The target was a pentapeptide repeat-containing protein from Eubacteriales.

Target sequence: MSFENCNLKKIDLLDVVFENCNLSNTFFDGGSIYRVEFKNSKLIGVRFDDCILKNVLFKDVLGKYSNFSFSKFKIVSILDSNFENSVFQEVKGDNLVFEYTNLKKANFNGTKLSGIDFTTNNIEGIEIGIDDIRGAIFDVSQAIDLTKLMGIIIK

Starting minibinder sequence: DDDDDVTLREVRLPLNDGEVLVDRARVRRTPDGEVVEVEAVVEVGDITVEVEAPAGAPPRFRITQNDDD

Computed backbone of the complex, before any changes:
């Protein structure tokens, strides 16, 4: 029995912890995810499109190629995880936290990043709209990487 | 006996080759918040559903999969 490739569209989850689970390629589209934790789990290619996520934790998660497009976030933390090539396009809400997470090539186009601290994360190749970057926190090395995305040549 | 009963909402997870369904889980706590009774543990294949009820926090379902070990 497996959680892989499951159709959980429009699911209503409340007070659940998934630990040591493989949820890769599972569909949560249109779901309501409240007070849920994903710990030590594989979420490769998982879809959270058009979801509401409130009080959600992702910790020690392999979430490469995951998709959160058009979702609403209220208090979502992604810690010690790998979300390389993930998509956070057009996400609304506040209190989104990333710590010690690989966000290489992640897509944040259309997502306001004000107040989000990226300094502990790998943001190489991250996609960010120029109008969405205001108020986001980066270290010096990350700021240099962002200028390269804008077509600025640094010598 | 001043125990409080808390009923967790149903967990229904349609899977490719079955379903995980826990229809009801009850947790009894002392007035101090200690758990004295848990009425649900479900095992379906390599999937385990337990009730996790730490003191001072609301109870929740903990779903684990033992296939990777």
């Amino acid at each position: 029995m497996s959680f892989e490739n499951c159709n959980l569209k429009k699911i209503d989850l409340l007070d659940v912890v998934f630990e040591n689970c493989n949820l890769s390629n599972t569909f949560f589209d249109g779901g309501s995810i409240y007070r849920v934790e994903f710990k030590n789990s594989k979420l490769i290619g998982v879809r959270f499109d058009d979801c509401i996520l409130k009080n959600v934790l992702f910790k020690d998660v392999l979430g490469k190629y995951s998709n959160f497009s058009f979702s609403k976030f209220k208090i979502v933390s992604i810690l010690d995880s790998n979300f390389e090539n993930s998509v956070f396009q057009e996400v609304k809400g506040d209190n989104l936290v990333f710590e010690y997470t690989n966000l290489k090539k992640a897509n944040f186009n259309g997502t306001k990043l004000s107040g989000i601290d990226f300094t502990t994360n790998n943001i190489e190749g991250i996609e960010i709209g120029i109008d969405d970057i205001r108020g986001a926190i980066f270290d010096v090395s990350q700021a240099i990487d962002l200028t390269k995305l804008m077509g600025i040549i640094i010598k | 006996d001043d125990d409080d009963d808390v009923t967790l909402r149903e967990v229904r997870l349609p899977l490719n080759d079955g379903e995980v369904l826990v229809d009801r889980a009850r947790v009894r706590r002392t007035p101090d918040g200690e758990v004295v009774e848990v009425e649900a543990v479900v095992e379906v294949g390599d999937i385990t559903v337990e009730v996790e009820a730490p003191a001072g926090a609301p109870p929740r379902f903990r779903i684990t999969q033992n296939d990777d070990d």

All structures and changes in binding described here were computed, and none was measured.

## Design 1: R9V, N16K, T64V

In the computational screen, R9V, N16K and T64V together were predicted to weaken binding. In the starting binder, R9 formed a salt bridge with target D12 and lay against target L14, N16 hydrogen-bonded to the backbone of target E4, and T64 rested on target E19. The variant could not be placed with confidence, and no single mutation could be blamed. The starting design remained the incumbent.

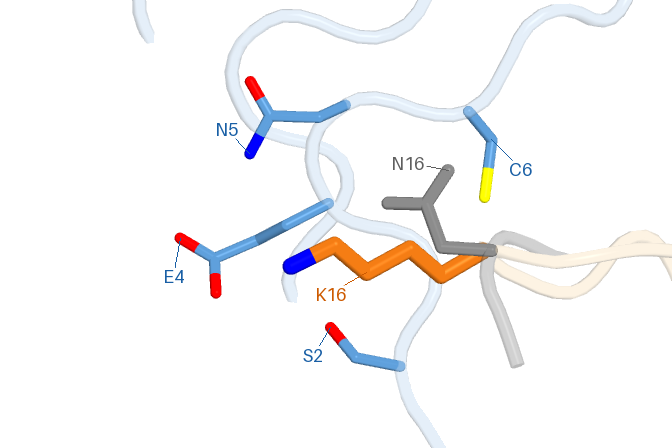
N16K beside target S2, E4, N5 and C6, with the old side chain gray, the new one orange and target residues blue. In every panel, a dashed line is a polar contact in that particular model; the description keeps to bonds found in a majority of the models.

## Design 2: L15Q

With L15Q introduced, predicted affinity fell sharply. L15, on the binder's first strand, had nestled against target M1, F3 and C6. No reliable pose emerged with glutamine, whose polar amide was probably a poor match for that hydrophobic patch.

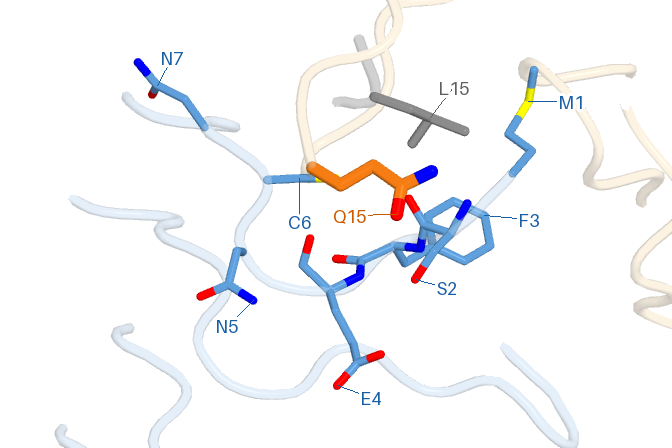
L15Q laid onto the incumbent's pose, with target residues M1 through N7.

## Design 3: G18I

G18I reduced modelled target engagement relative to the incumbent. The glycine, on binder strand 2, had only grazed target M1, and the variant's placement was uncertain. So slight a contact explained little, though a bulky, β-branched residue may have strained a backbone suited to glycine.

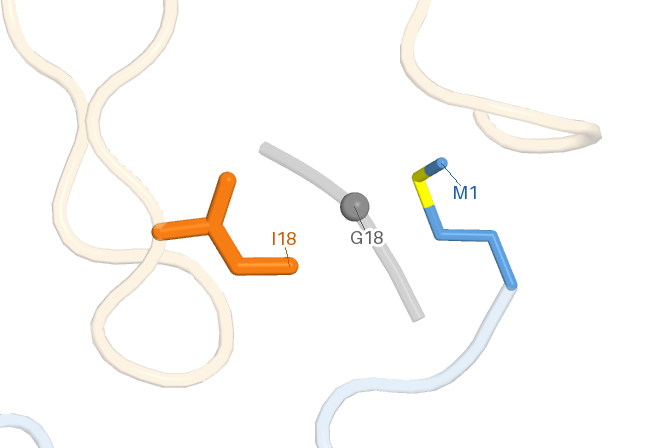
G18I laid onto the incumbent's pose, near target M1.

## Design 4: P14R, L15Y, I63M

Carrying P14R, L15Y and I63M, the binder was expected to be far weaker than the incumbent. Binder P14 had contacted target L8, and L15 the patch around target F3. Binder I63, on strand 6, had sat against target F3, V16 and F18 while its backbone paired with target V17 and E19. Reshaping so much hydrophobic surface probably spoiled the fit, but there was no dependable complex to show how.

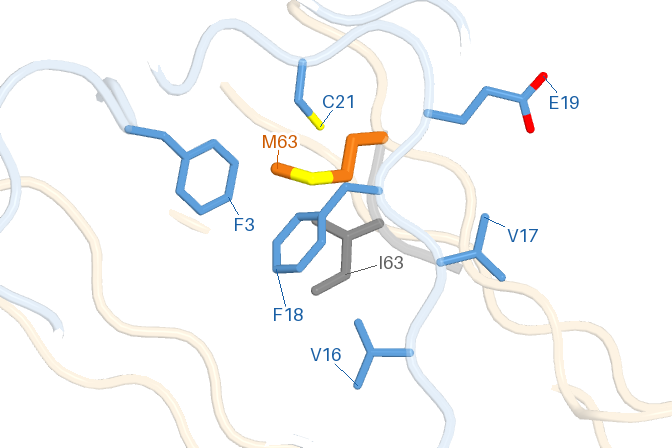
I63M overlaid on the incumbent's pose, with target F3, V16, V17, F18, E19 and C21.

## Design 5: V42K

The predicted effect of V42K on affinity was strongly detrimental. V42, on binder strand 4, had no persistent contact with the target, yet the lysine variant found no convincing binding mode. The contacts did not explain this; one possibility was that the charge disturbed the binder's own packing.

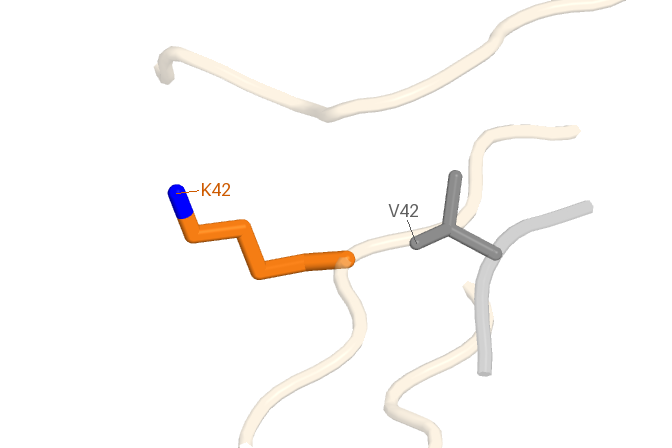
V42K laid onto the incumbent's pose, with no target residue near enough to draw.

## Design 6: P14W

The screen predicted weaker binding for P14W. The binder's proline had leaned on target L8 from strand 1, whereas the tryptophan variant had no well-defined position. Hydrophobicity alone seemed insufficient here, and proline's compact shape or its restraint of the backbone may have mattered.

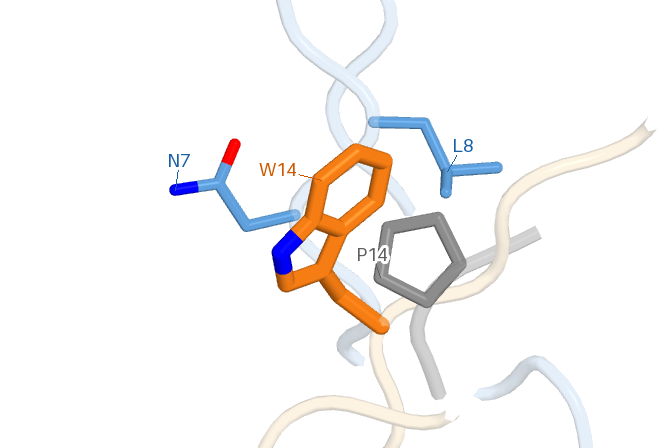
P14W beside target N7 and L8.

## Design 7: E19R

Once E19R was introduced, computed affinity rose. The glutamate on binder strand 2 had only brushed target M1, while arginine packed against it, plausibly using its longer aliphatic stem. Elsewhere, binder R9 traded its salt bridge with target D12 for a hydrogen bond to the backbone of target L14, binder Q65 gained contact with target S2, and binder L15 lost touch with target C6. This design became the incumbent.

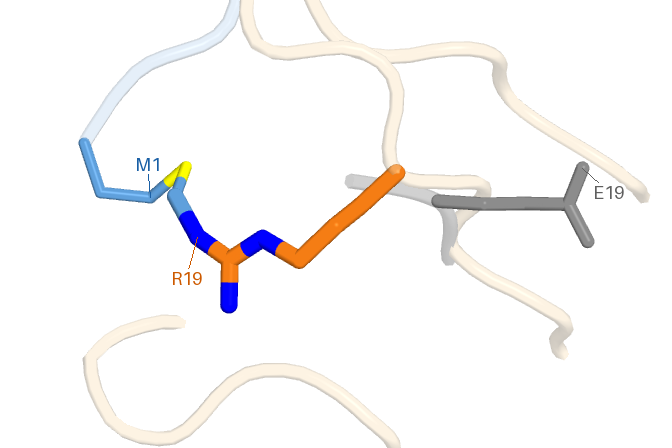
The binder's E19R mutation beside target M1.

## Design 8: L21N, V44L, R62L

Together, L21N, V44L and R62L greatly reduced predicted engagement. In the incumbent, binder L21 had contacted target F3, V44 had met target M1, and R62 had formed a salt bridge with target E19. The variant gave no trustworthy pose. Placing an amide by the phenylalanine and removing the charge pair were both plausible costs, but this design could not separate the mutations.

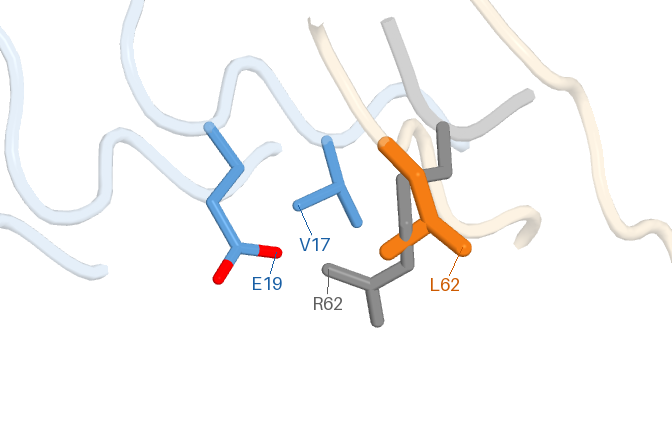
R62L overlaid on the incumbent's pose, with target V17 and E19.

## Design 9: D17S, V44A, D67Y

With D17S, V44A and D67Y, the binder was predicted to be weaker than the incumbent. In the binder's loops, S17 settled against target M1, which aspartate had only skimmed, and Y67 made new, glancing contact with target N20 and N22. Binder A44, however, lost the packing that valine had made on target M1. That loss may have outweighed the gains, although it was not tested alone.

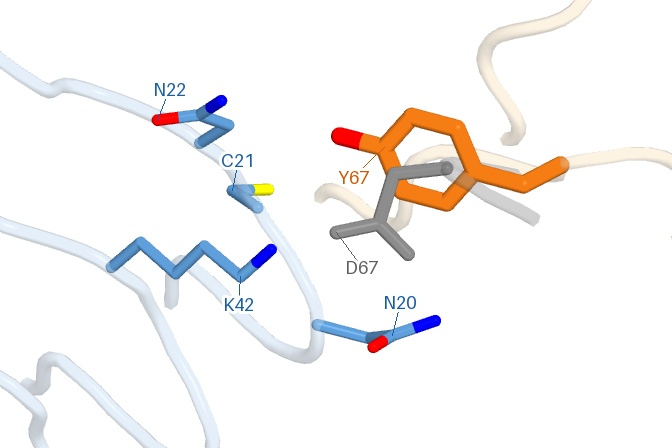
D67Y near target N20, C21, N22 and K42.

## Design 10: N16D

The computed effect of N16D on affinity was severely detrimental. The asparagine, in the loop after binder strand 1, had hydrogen-bonded to the backbone of target E4, and the variant could not be reliably positioned. Aspartate has nearly the same shape, so the likely problem was chemical: it could not donate a side-chain hydrogen bond, and it brought negative charge near a glutamate.

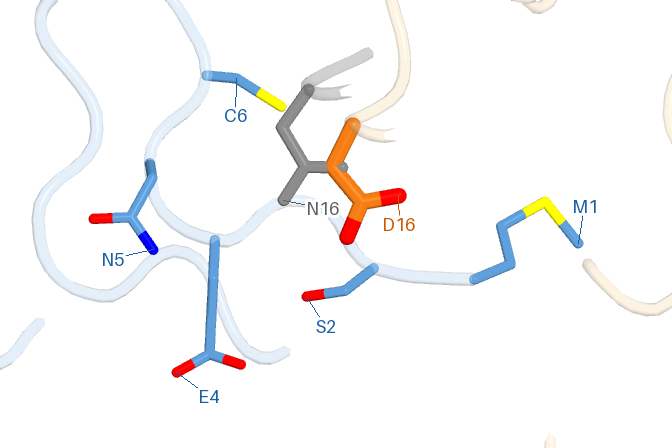
N16D among target M1, S2, E4, N5 and C6.

## Design 11: Q65V

In the screen, Q65V was predicted to weaken binding. Q65, on binder strand 6, had lain against target S2 and C21 and hydrogen-bonded to target N20 and the backbone of target N22. Valine kept only the C21 contact, presumably for lack of reach and polarity. Binder R9 also lost its hydrogen bond to target L14 and came near the like charge of target R35.

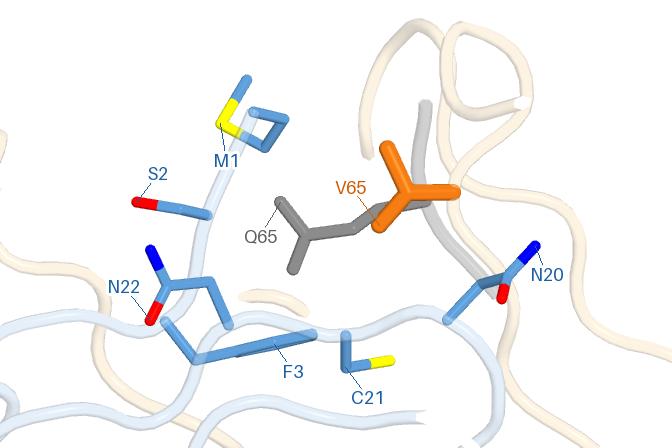
Q65V with target M1 through F3 and N20 through N22.

## Design 12: V44L

With V44L alone, predicted affinity rose. Both side chains contacted target M1 from binder strand 4, so no new partner accounted for the gain; the longer leucine may simply have filled the space better. The result also suggested that the loss in design 8 had come from L21N, R62L or both. The new incumbent carried E19R and V44L.

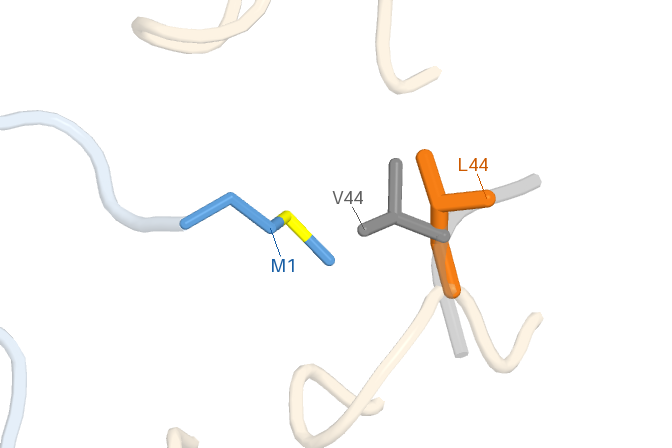
V44L beside target M1.

## Design 13: D4P, L13I, P59A

The combination of D4P, L13I and P59A improved modelled engagement. Binder I13 kept leucine's contacts with target F3, L8 and F18. In the binder's loops, position 4 still had no lasting partner and position 59 still only grazed target D15.

Elsewhere, binder N16 gained packing on target C6 but lost hydrogen bonding to target S2, binder P58 came against target R35, and binder R9 lost a salt bridge with target D15. These mixed changes singled out no mutation for credit, and all three were carried forward.

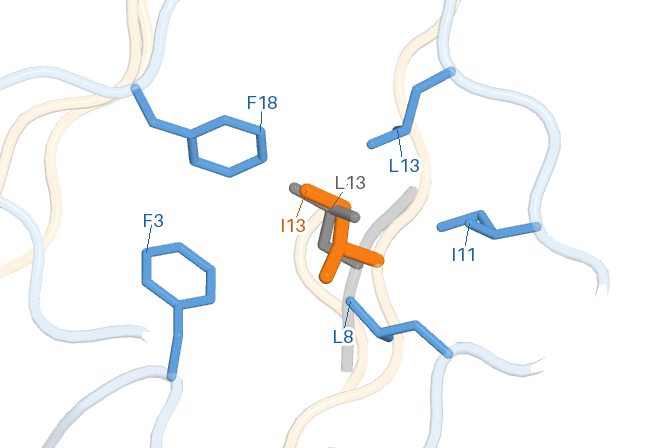
The binder's L13I mutation with target F3, L8, I11, L13 and F18.

## Design 14: V11L

Carrying V11L, the binder was expected to bind far more weakly than the incumbent. V11, on binder strand 1, had made only marginal contact with target V16, and leucine yielded no credible complex. That contact hardly explained so large a loss, though valine's smaller size or stronger preference for β-strands may have counted.

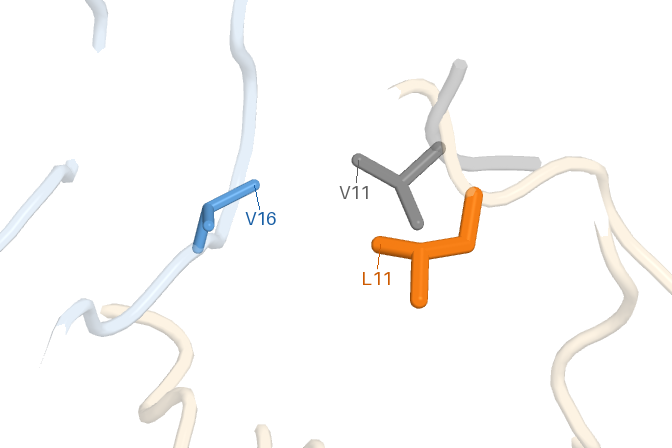
V11L laid onto the incumbent's pose, near target V16.

## Design 15: L15I

L15I had a strongly detrimental effect on predicted affinity. The binder's leucine had fitted against target M1 and F3, and with its isomer the binding mode was unresolved. Since hydrophobic isoleucine fared badly, as polar glutamine had, this position appeared to need leucine's particular shape as well as its greasiness.

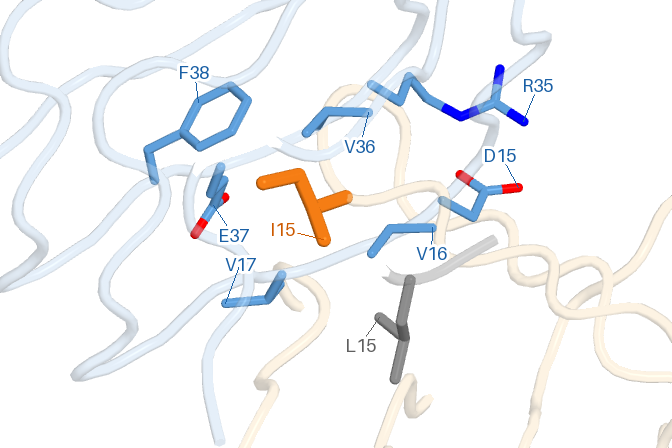
L15I overlaid on the incumbent's pose, with target D15 through V17 and R35 through F38.

## Design 16: V20T, D46N, A55P

The screen predicted much weaker binding for V20T, D46N and A55P together. Binder V20, on strand 2, and A55, in a loop, had no regular target partners, while the binder's loop residue D46 scarcely reached target M1. The variant could not be placed securely, and the old contacts offered no explanation.

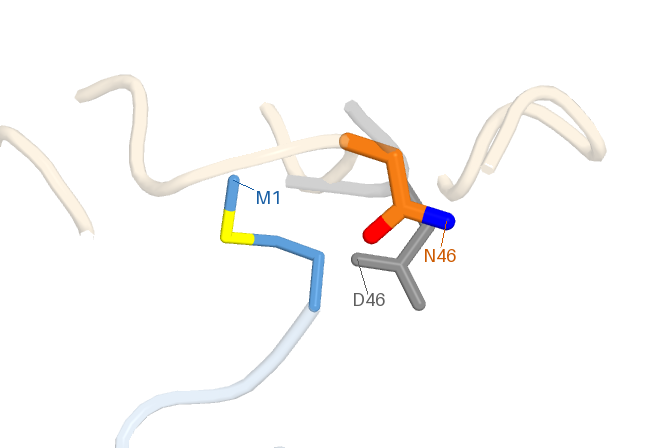
D46N laid onto the incumbent's pose, near target M1.

## Design 17: V20T

With V20T introduced by itself, computed affinity fell steeply. Neither valine nor threonine held a contact with the target, but the pose shifted: binder P58 left target R35, and binder Q65 lost its contact with target S2 and its hydrogen bond to the backbone of target M1. The hydroxyl probably acted indirectly, by disturbing the binder's sheet. This mutation alone could have accounted for the loss in design 16.

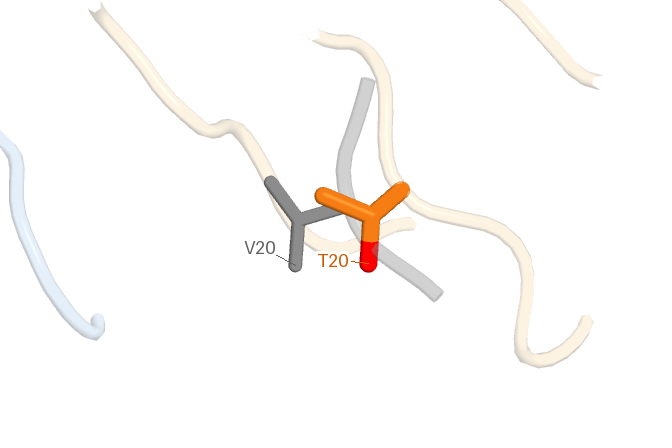
V20T, with the old binder laid onto the new pose and no target residue near enough to draw.

## Design 18: L44M, I63W, Q65I

L44M, I63W and Q65I left predicted engagement far below the incumbent's. Binder L44 by then touched target M1 only lightly, but I63 still covered target F3, V16 and F18, and Q65 hydrogen-bonded to target M1, N20 and N22. No reliable pose resulted. Tryptophan may have been too large, and isoleucine lacked glutamine's amide, though neither effect was isolated.

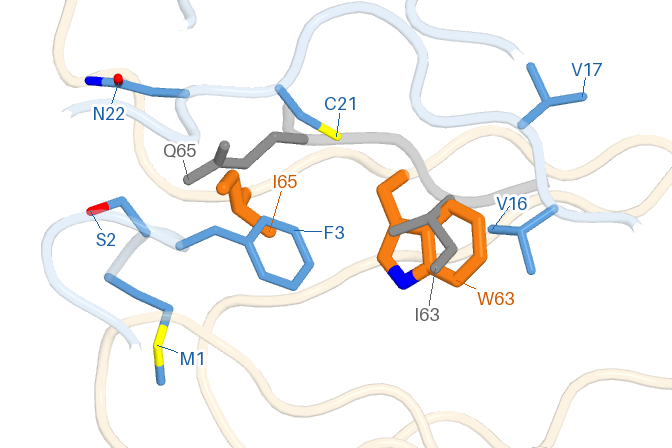
I63W and Q65I overlaid on the incumbent's pose, with target M1, S2, F3, V16, V17, C21 and N22.

## Design 19: P58Y

With P58Y, the binder was predicted to be much weaker than the incumbent. The proline, in the loop before binder strand 6, had rested against target R35. Tyrosine can stack on arginine, but no convincing complex emerged, suggesting that proline's compactness or rigidity suited this loop better.

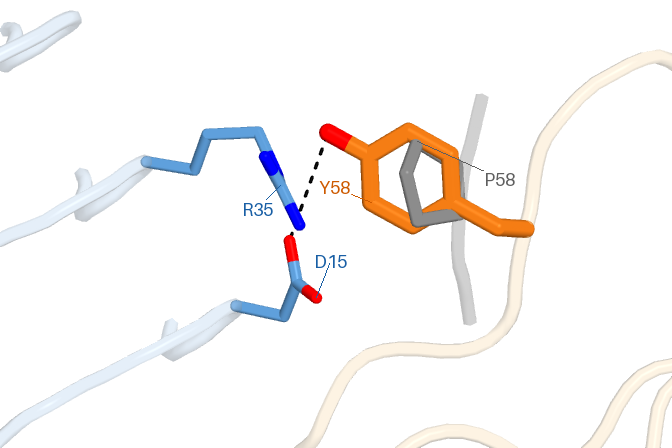
P58Y near target D15 and R35.

## What the predictions favored

The best binder overall was design 13, which carried D4P, L13I, E19R, V44L and P59A. It was predicted to bind far better than the starting design, and its interface was modelled with confidence.

Final sequence: DDDPDVTLREVRIPLNDGRVLVDRARVRRTPDGEVVEVEAVVELGDITVEVEAPAGAPARFRITQNDDD

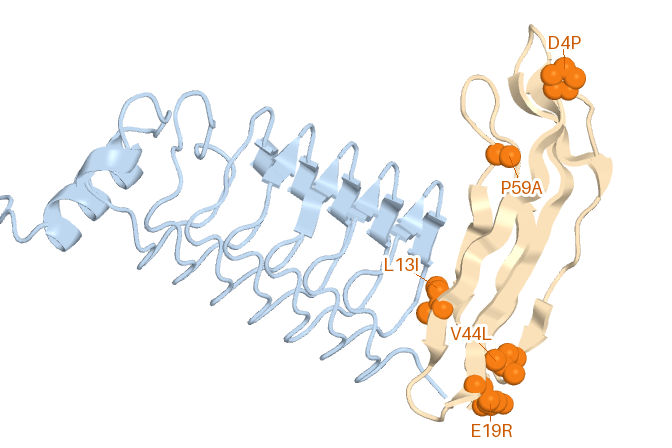
The whole final complex, with the target pale blue, the binder pale orange and side chains that differ from the start as orange spheres.

The predictions favored a binder that paired a strand with the target and covered the adjoining hydrophobic surface. The backbones of binder F61 and I63 bonded to target D15, V17 and E19, flanked by salt bridges from binder R60 to target E37 and from binder R62 to target E19, neither of which was tested alone. Aliphatic side chains at binder I13, L15, L21, I47 and I63 surrounded target F3, with leucine specifically preferred at 15. Near target M1, the longer arginine at binder position 19 and leucine at 44 each helped.

Around this core, the models preferred neutral amides at binder N16 and Q65 to hydrogen-bond with the target's backbone, and prolines at binder positions 14 and 58, against target L8 and R35. They disfavored aromatic replacements for those prolines, negative charge at binder position 16, added bulk at binder V11 or G18, and polar or charged replacements for binder V20 or V42, even though those last two valines made no lasting contact with the target.